Side-chain edits to a minibinder against a Haladaptatus DUF7344 protein

The starting design is a helical, 71-residue minibinder set against a largely helical face of a DUF7344 domain-containing protein from Haladaptatus. Every structure and binding effect described here is predicted by computation, not measured.

Target: MSHCEWHDKSAQLDAVFHVLSSAYRRRILFELKAGRLRVSEASRRLAAEYGDDRDRIELALYTIHLPKLDDLEFIEWHSDSDEIRRGAQFEEVRLVLDGLN

Starting design: SPYSFENLLKLVKKLLKRGKSPEELMKLLDNVIENDGPDDDEYDSSGGRSSSRRILRTVRPIIEYFIRKAQ

Predicted structure:
């Protein structure tokens, strides 16, 4: 029982550090601290901040970053409304993200 | 999870309306596969390669077909 809990917590912590390895994912999670976020607005802001093509960023968010965050329940991705909201596990990643600042 | 092939095609249509050509979109997709996907291979909880990158490479010809049809 405690041995299983240790493995679960270690795997979860590994997942948190992995998602935080991307500047795009960190920025999205940071912005979600203030509330929900539109994907189109996130891609626009990232393009301005990093000087990248907005369409390339939106494609990368849609195909790589948002699915990864959503699968781990760090976000809820509502494709119908093009919105990103805090997920059920958001606090798990927010605590680590705050420690990095 | 809203991730699905249908939703990806909706995004592709949106990007075409923004003025990207099919050729430009395929270049961007290839860039995403090569630059945003590789770092994820080692951390996928499945104990193997990242499924996102492998899936994207597998469906790339299908995406290209639909991009051309959207013209």
């Amino acid at each position: 029982m405690s041995h299983c809990e240790w493995h679960d917590k270690s795997a979860q912590l590994d997942a948190v550090f992995h998602v935080l390895s991307s500047a795009y994912r960190r920025r999205i999670l940071f912005e979600l601290k203030a509330g929900r976020l539109r994907v189109s607005e996130a891609s626009r802001r990232l393009a301005a901040e990093y000087g990248d093509d907005r369409d390339r960023i939106e494609l990368a968010l849609y195909t790589i970053h948002l699915p990864k965050l959503d699968d781990l329940e760090f976000i809820e991705w509502h494709s119908d409304s093009d919105e990103i909201r805090r997920g059920a596990q958001f606090e798990e990643v927010r605590l680590v993200l705050d420690g990095l600042n | 999870s809203p991730y699905s092939f249908e939703n990806l095609l909706k995004l592709v249509k949106k990007l075409l309306k923004r003025g990207k050509s099919p050729e430009e979109l395929m270049k961007l997709l290839d860039n995403v596969i090569e630059n945003d996907g590789p770092d994820d291979d080692e951390y996928d909880s499945s104990g193997g390669r990242s499924s996102s990158r492998r899936i994207l490479r597998t469906v790339r010809p299908i995406i290209e077909y639909f991009i051309r049809k959207a013209q």

The binder's first two helices lie along the target from Asp53 to His65, and its N-terminal loop reaches the target's Pro67 and Trp77. Each design edits the binder and is compared with the current lead, initially the starting design.

1. Arginine goes in place of Leu11, which rests on the target's Glu58, Leu59 and Tyr62 from the first helix. By the model, the design is less likely to bind. No reliable pose emerges; a long, charged side chain probably suits this partly nonpolar patch poorly.

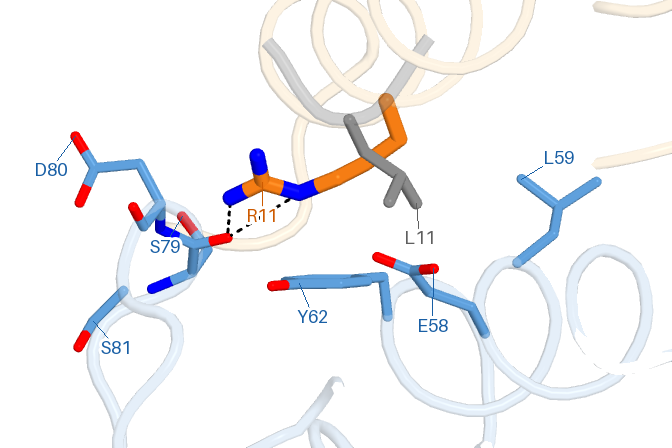
Arginine (orange) in place of Leu11 (gray), with target residues in blue, including Glu58, Leu59 and Tyr62. In every panel, a dashed line is a polar contact in that particular model; only those that persist from model to model count as bonds in the text.

2. Glycine in place of Leu28 removes a second-helix side chain lying against the target's Asp55 and Arg56. The predicted likelihood of binding falls sharply, and the binder cannot be placed with confidence. Glycine presumably costs both packing and helix stability.

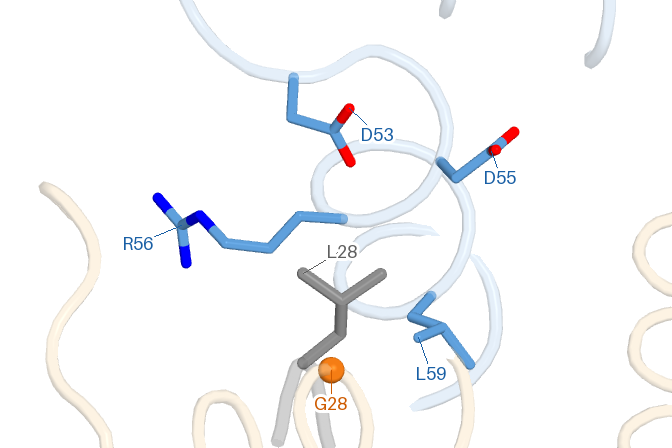
Glycine in place of Leu28, with target Asp53, Asp55, Arg56 and Leu59.

3. Next is isoleucine in place of Leu29, which touches the target's Leu59. The model rates binding about as likely, and the lead stays. Isoleucine keeps the contact, suggesting that either nonpolar shape serves.

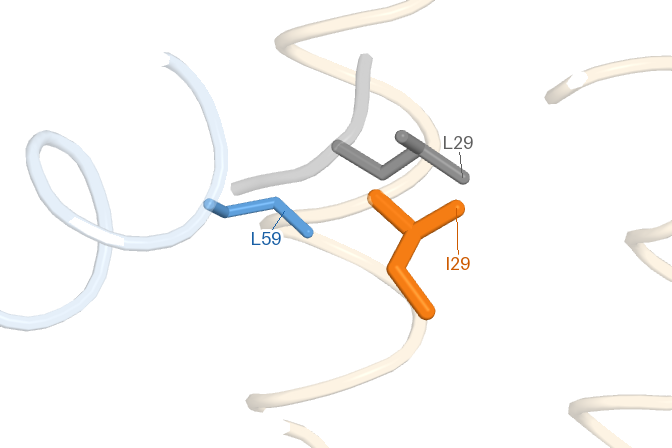
Isoleucine in place of Leu29, with target Leu59.

4. Aspartate goes in place of Asn31, a second-helix residue hydrogen-bonded to the target's Arg56. This design is more likely to bind, by the model, and becomes the current lead. The hydrogen bond gives way to a salt bridge, plausibly because aspartate adds a complementary charge in nearly the same shape.

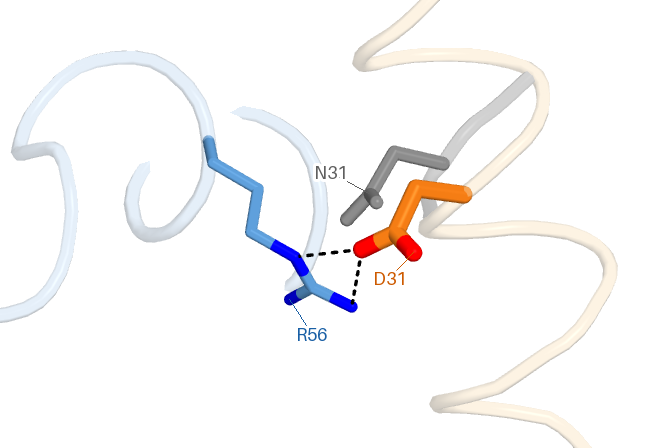
Aspartate in place of Asn31, with target Arg56.

5. This design pairs tyrosine in place of Leu11 with lysine in place of Arg49. The leucine contacts the target's Glu58, Leu59 and Tyr62; the arginine, in a loop, meets its Asp71. Binding is less likely in the model, which finds no dependable pose. Tyrosine may be too bulky, but the edits cannot be separated.

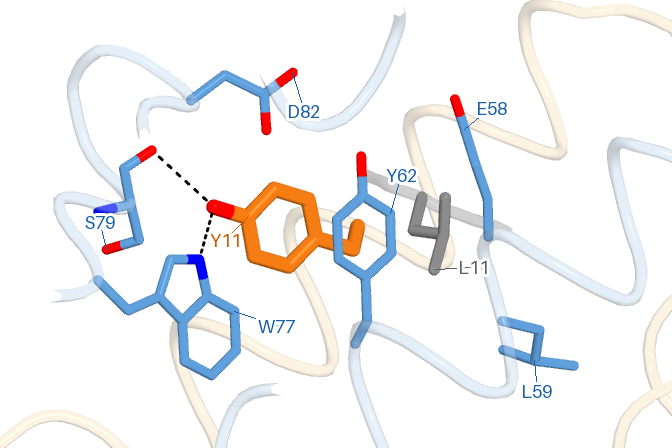
Tyrosine in place of Leu11, with target residues including Glu58, Leu59 and Tyr62.

6. Glutamate in place of Lys20 accompanies methionine in place of Arg49. The loop lysine forms salt bridges with the target's Asp53 and Asp55, while the arginine touches its Asp71. The model finds binding far less likely and leaves the pose uncertain. Repulsion between glutamate and the aspartates is a plausible cause, though methionine may contribute.

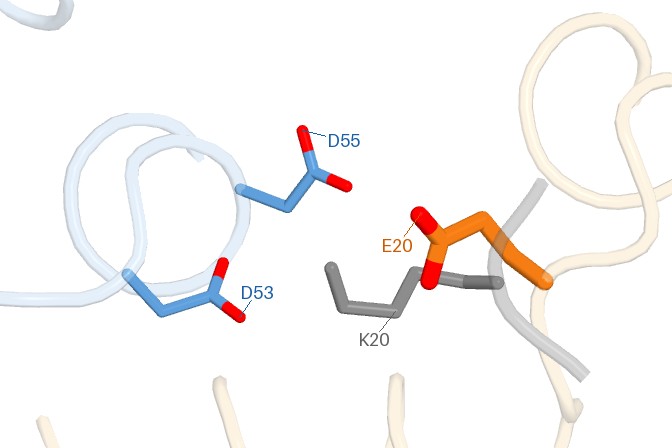
Glutamate in place of Lys20, laid onto the earlier design's pose, with target Asp53 and Asp55.

7. Lysine goes in place of Leu11, on the target's Glu58, Leu59 and Tyr62, and phenylalanine in place of Gly37, a loop residue grazing its Ile64. By the model, the result is much less likely to bind, with no trustworthy pose. Charge at position 11, lost loop flexibility or both could be responsible.

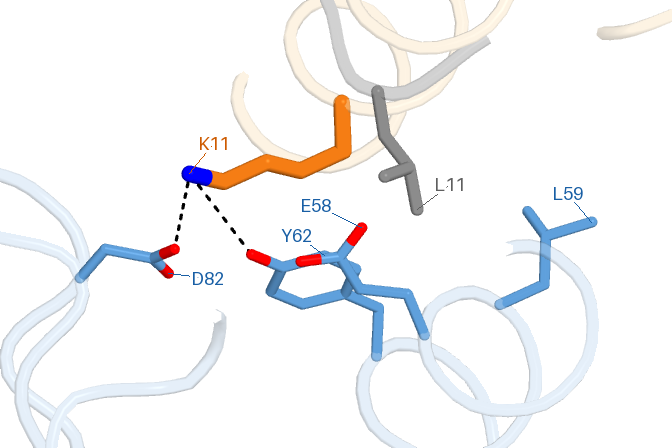
Lysine in place of Leu11, with target Glu58, Leu59, Tyr62 and Asp82.

8. The edits are phenylalanine in place of Leu28, which lies on the target's Asp55 and Arg56, and arginine in place of Ser46, a third-helix residue without lasting target contact. The model judges binding more likely, so both enter the current lead. Phenylalanine keeps leucine's contacts and adds the target's Asp53, while Arg46 finds no stable partner here. Broader packing would fit the glycine result, but neither edit is tested alone.

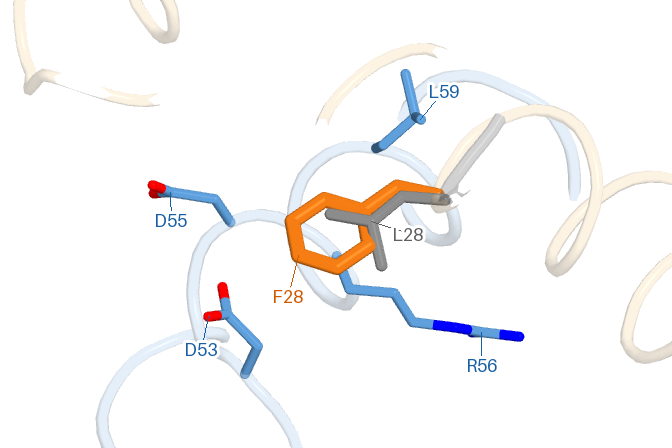
Phenylalanine in place of Leu28, with target Asp53, Asp55, Arg56 and Leu59.

9. Leucine goes in place of Asn7, which in the current lead only brushes the target's Tyr62 and Ser79. Binding becomes less likely, by the model. Leucine settles against Ser79, and the binder's Asp40 gains a salt bridge to the target's Arg25, but Asp31 loses its bridge to the target's Arg56. A polar side chain may suit these hydroxyl-bearing neighbours better.

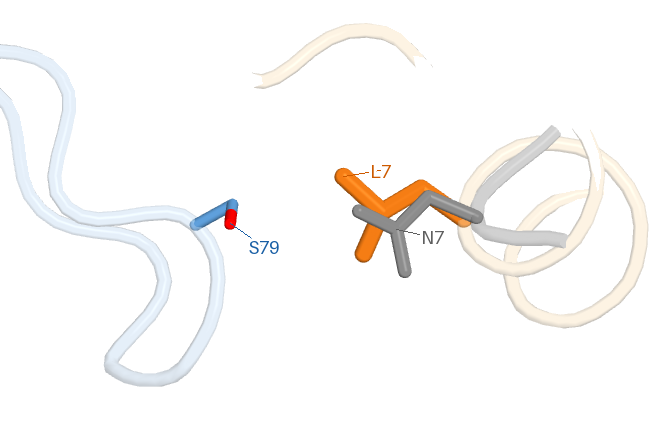
Leucine in place of Asn7, with target Ser79.

10. Phenylalanine in place of Tyr3 removes the hydroxyl from a ring resting on the target's Pro67 and Trp77. The model rates this design less likely to bind. The ring moves to the target's Tyr62 and Thr63, suggesting that the hydroxyl helps position the N-terminal loop.

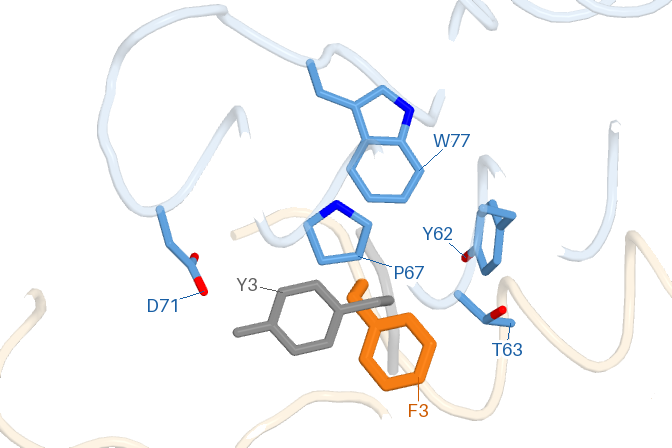
Phenylalanine in place of Tyr3, with target residues including Tyr62, Thr63, Pro67 and Trp77.

11. Isoleucine in place of Leu8 comes with proline in place of Arg49. The first-helix leucine skims the target's Leu59 and Thr63; the arginine now has no regular target contact. The modelled likelihood of binding drops. Isoleucine packs against Thr63, proline gains no partner, and the binder's Pro2 leaves the target's Ser79. These changes offer no clear explanation.

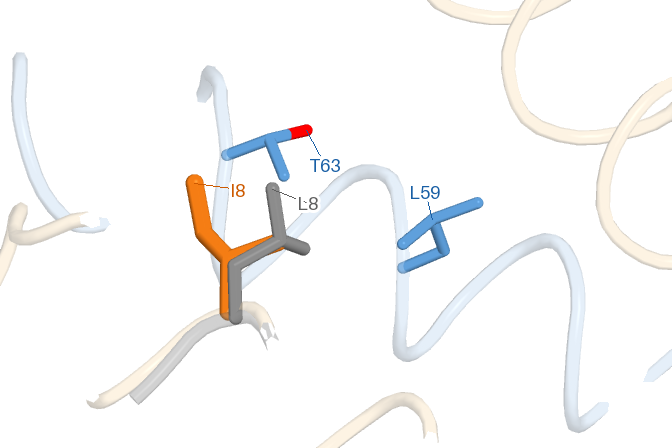
Isoleucine in place of Leu8, with target Leu59 and Thr63.

12. Serine goes in place of Leu8, again altering the light contact with the target's Leu59 and Thr63. This design is far more likely to bind, by the model, and becomes the current lead. Backbone hydrogen bonds now join both Ser8 and Asn7 to the target's Tyr62, and Tyr3 hydrogen-bonds to its Asp70. The binder's Leu15 gains the target's Leu59, while Leu11 leaves Glu58 and Leu59, and Asp36 loses its salt bridge to the target's Arg56. The smaller side chain probably lets the first helix reseat.

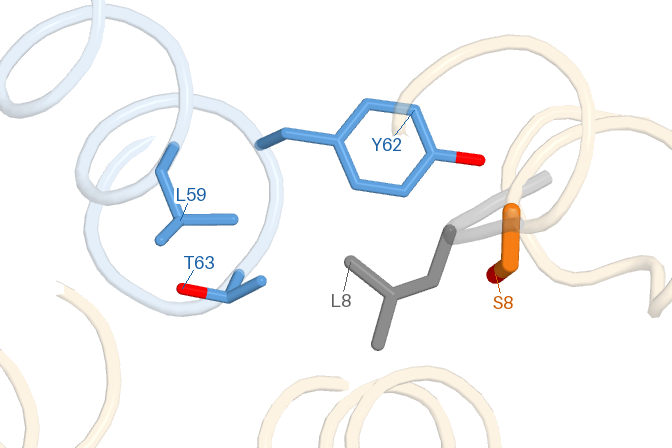
Serine in place of Leu8, with target Leu59, Tyr62 and Thr63.

13. Glutamate goes in place of Asp40, a third-helix residue now without persistent target contact. Binding is about as likely in the model, so the edit is not kept. Glutamate also finds no partner. The backbone hydrogen bonds to the target's Tyr62 disappear, so they alone may not explain serine's benefit.

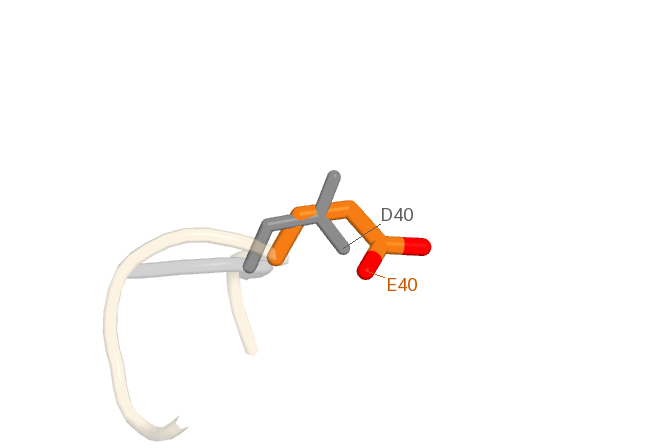
Glutamate in place of Asp40, with no target residue close enough to draw.

14. Alanine in place of Leu29 shortens a side chain resting on the target's Leu59. By the model, binding is less likely. Alanine scarcely reaches Leu59, and contacts around the binder's Asp36 rearrange. Since isoleucine is tolerated, the position seems to need nonpolar bulk.

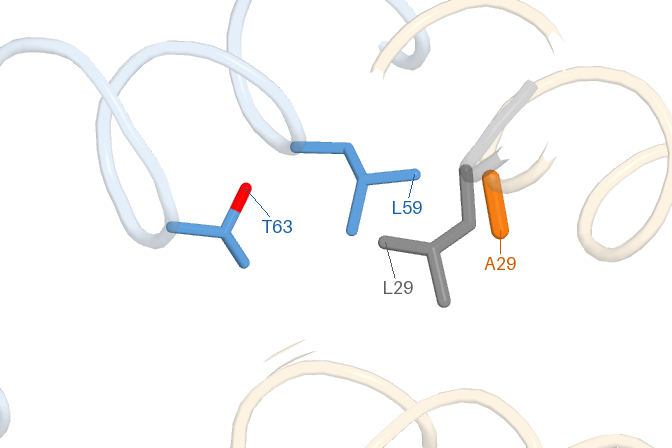
Alanine in place of Leu29, with target Leu59 and Thr63.

15. Glutamate goes in place of Leu11, which now packs only against the target's Tyr62. The model makes this design much less likely to bind and gives no credible pose. Charge beside the ring and near the target's Glu58 is probably costly; every replacement tried here is more polar than leucine.

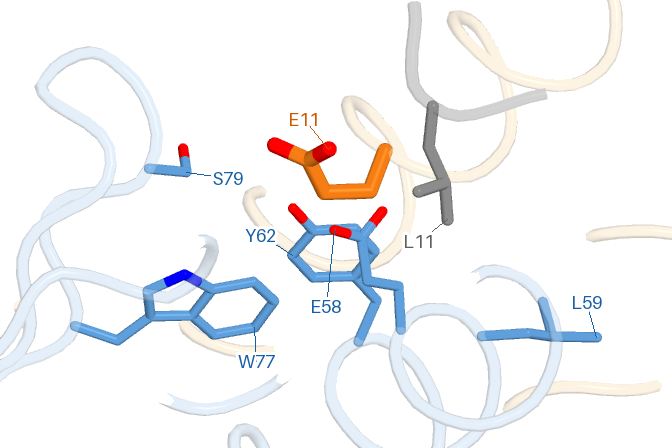
Glutamate in place of Leu11, with target residues including Glu58, Leu59 and Tyr62.

16. Alanine goes in place of Glu42, a third-helix residue in slight contact with the target's His18. The predicted likelihood of binding is essentially unchanged, and the lead stays. Alanine makes no lasting contact, while the binder's Tyr43 gains the target's Asp14 and Ala15. Position 42 appears peripheral.

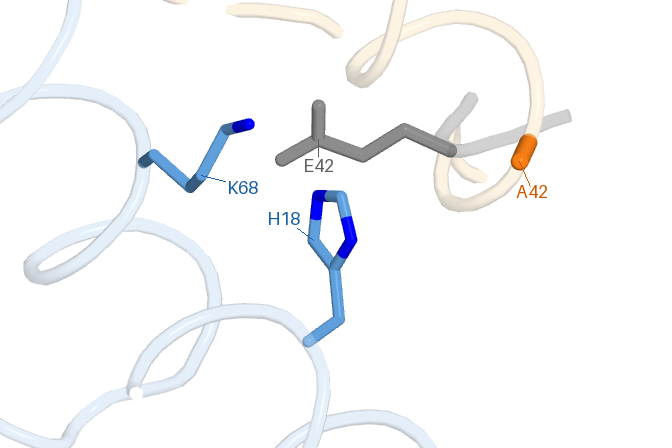
Alanine in place of Glu42, with target His18 and Lys68.

Design 12 is the best overall, carrying Ser8, Phe28, Asp31 and Arg46. By the model, it is far more likely to bind than the starting design, and its interface is confidently predicted.

Final design: SPYSFENSLKLVKKLLKRGKSPEELMKFLDDVIENDGPDDDEYDSRGGRSSSRRILRTVRPIIEYFIRKAQ

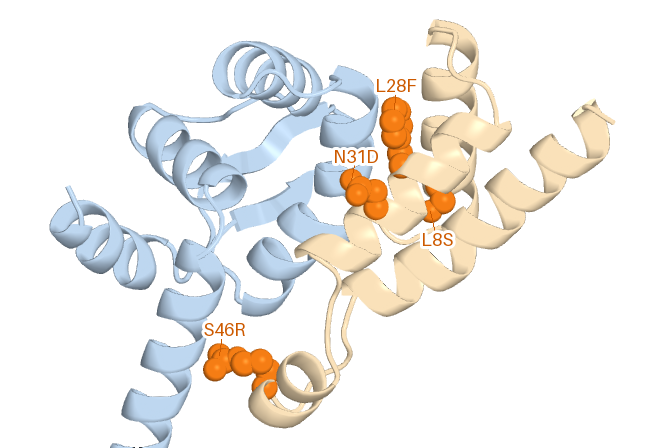
The final complex, with the target pale blue, the binder pale orange and side chains that differ from the start as orange spheres.

Around the target's Leu59 and Tyr62, the predictions favor leucine at binder position 11, leucine or isoleucine at 29, a small serine at 8 and polar asparagine at 7. Tyrosine is preferred at 3, where it meets the target's Pro67, Trp77 and Asp70.

At the charged end of the site, they favor aspartate at 31 opposite the target's Arg56 and a large side chain at 28, with phenylalanine supported only alongside Arg46. The binder's Lys14, Arg18 and Lys20 complement the target's Glu58, Asp55 and Asp53, although only Lys20 is tested, and never alone. Positions 40 and 42 tolerate the edits tried.

The predictions argue against charge at 11, glycine at 28, alanine at 29, leucine at 7 and loss of the hydroxyl at 3, and, less certainly, against an acid at 20.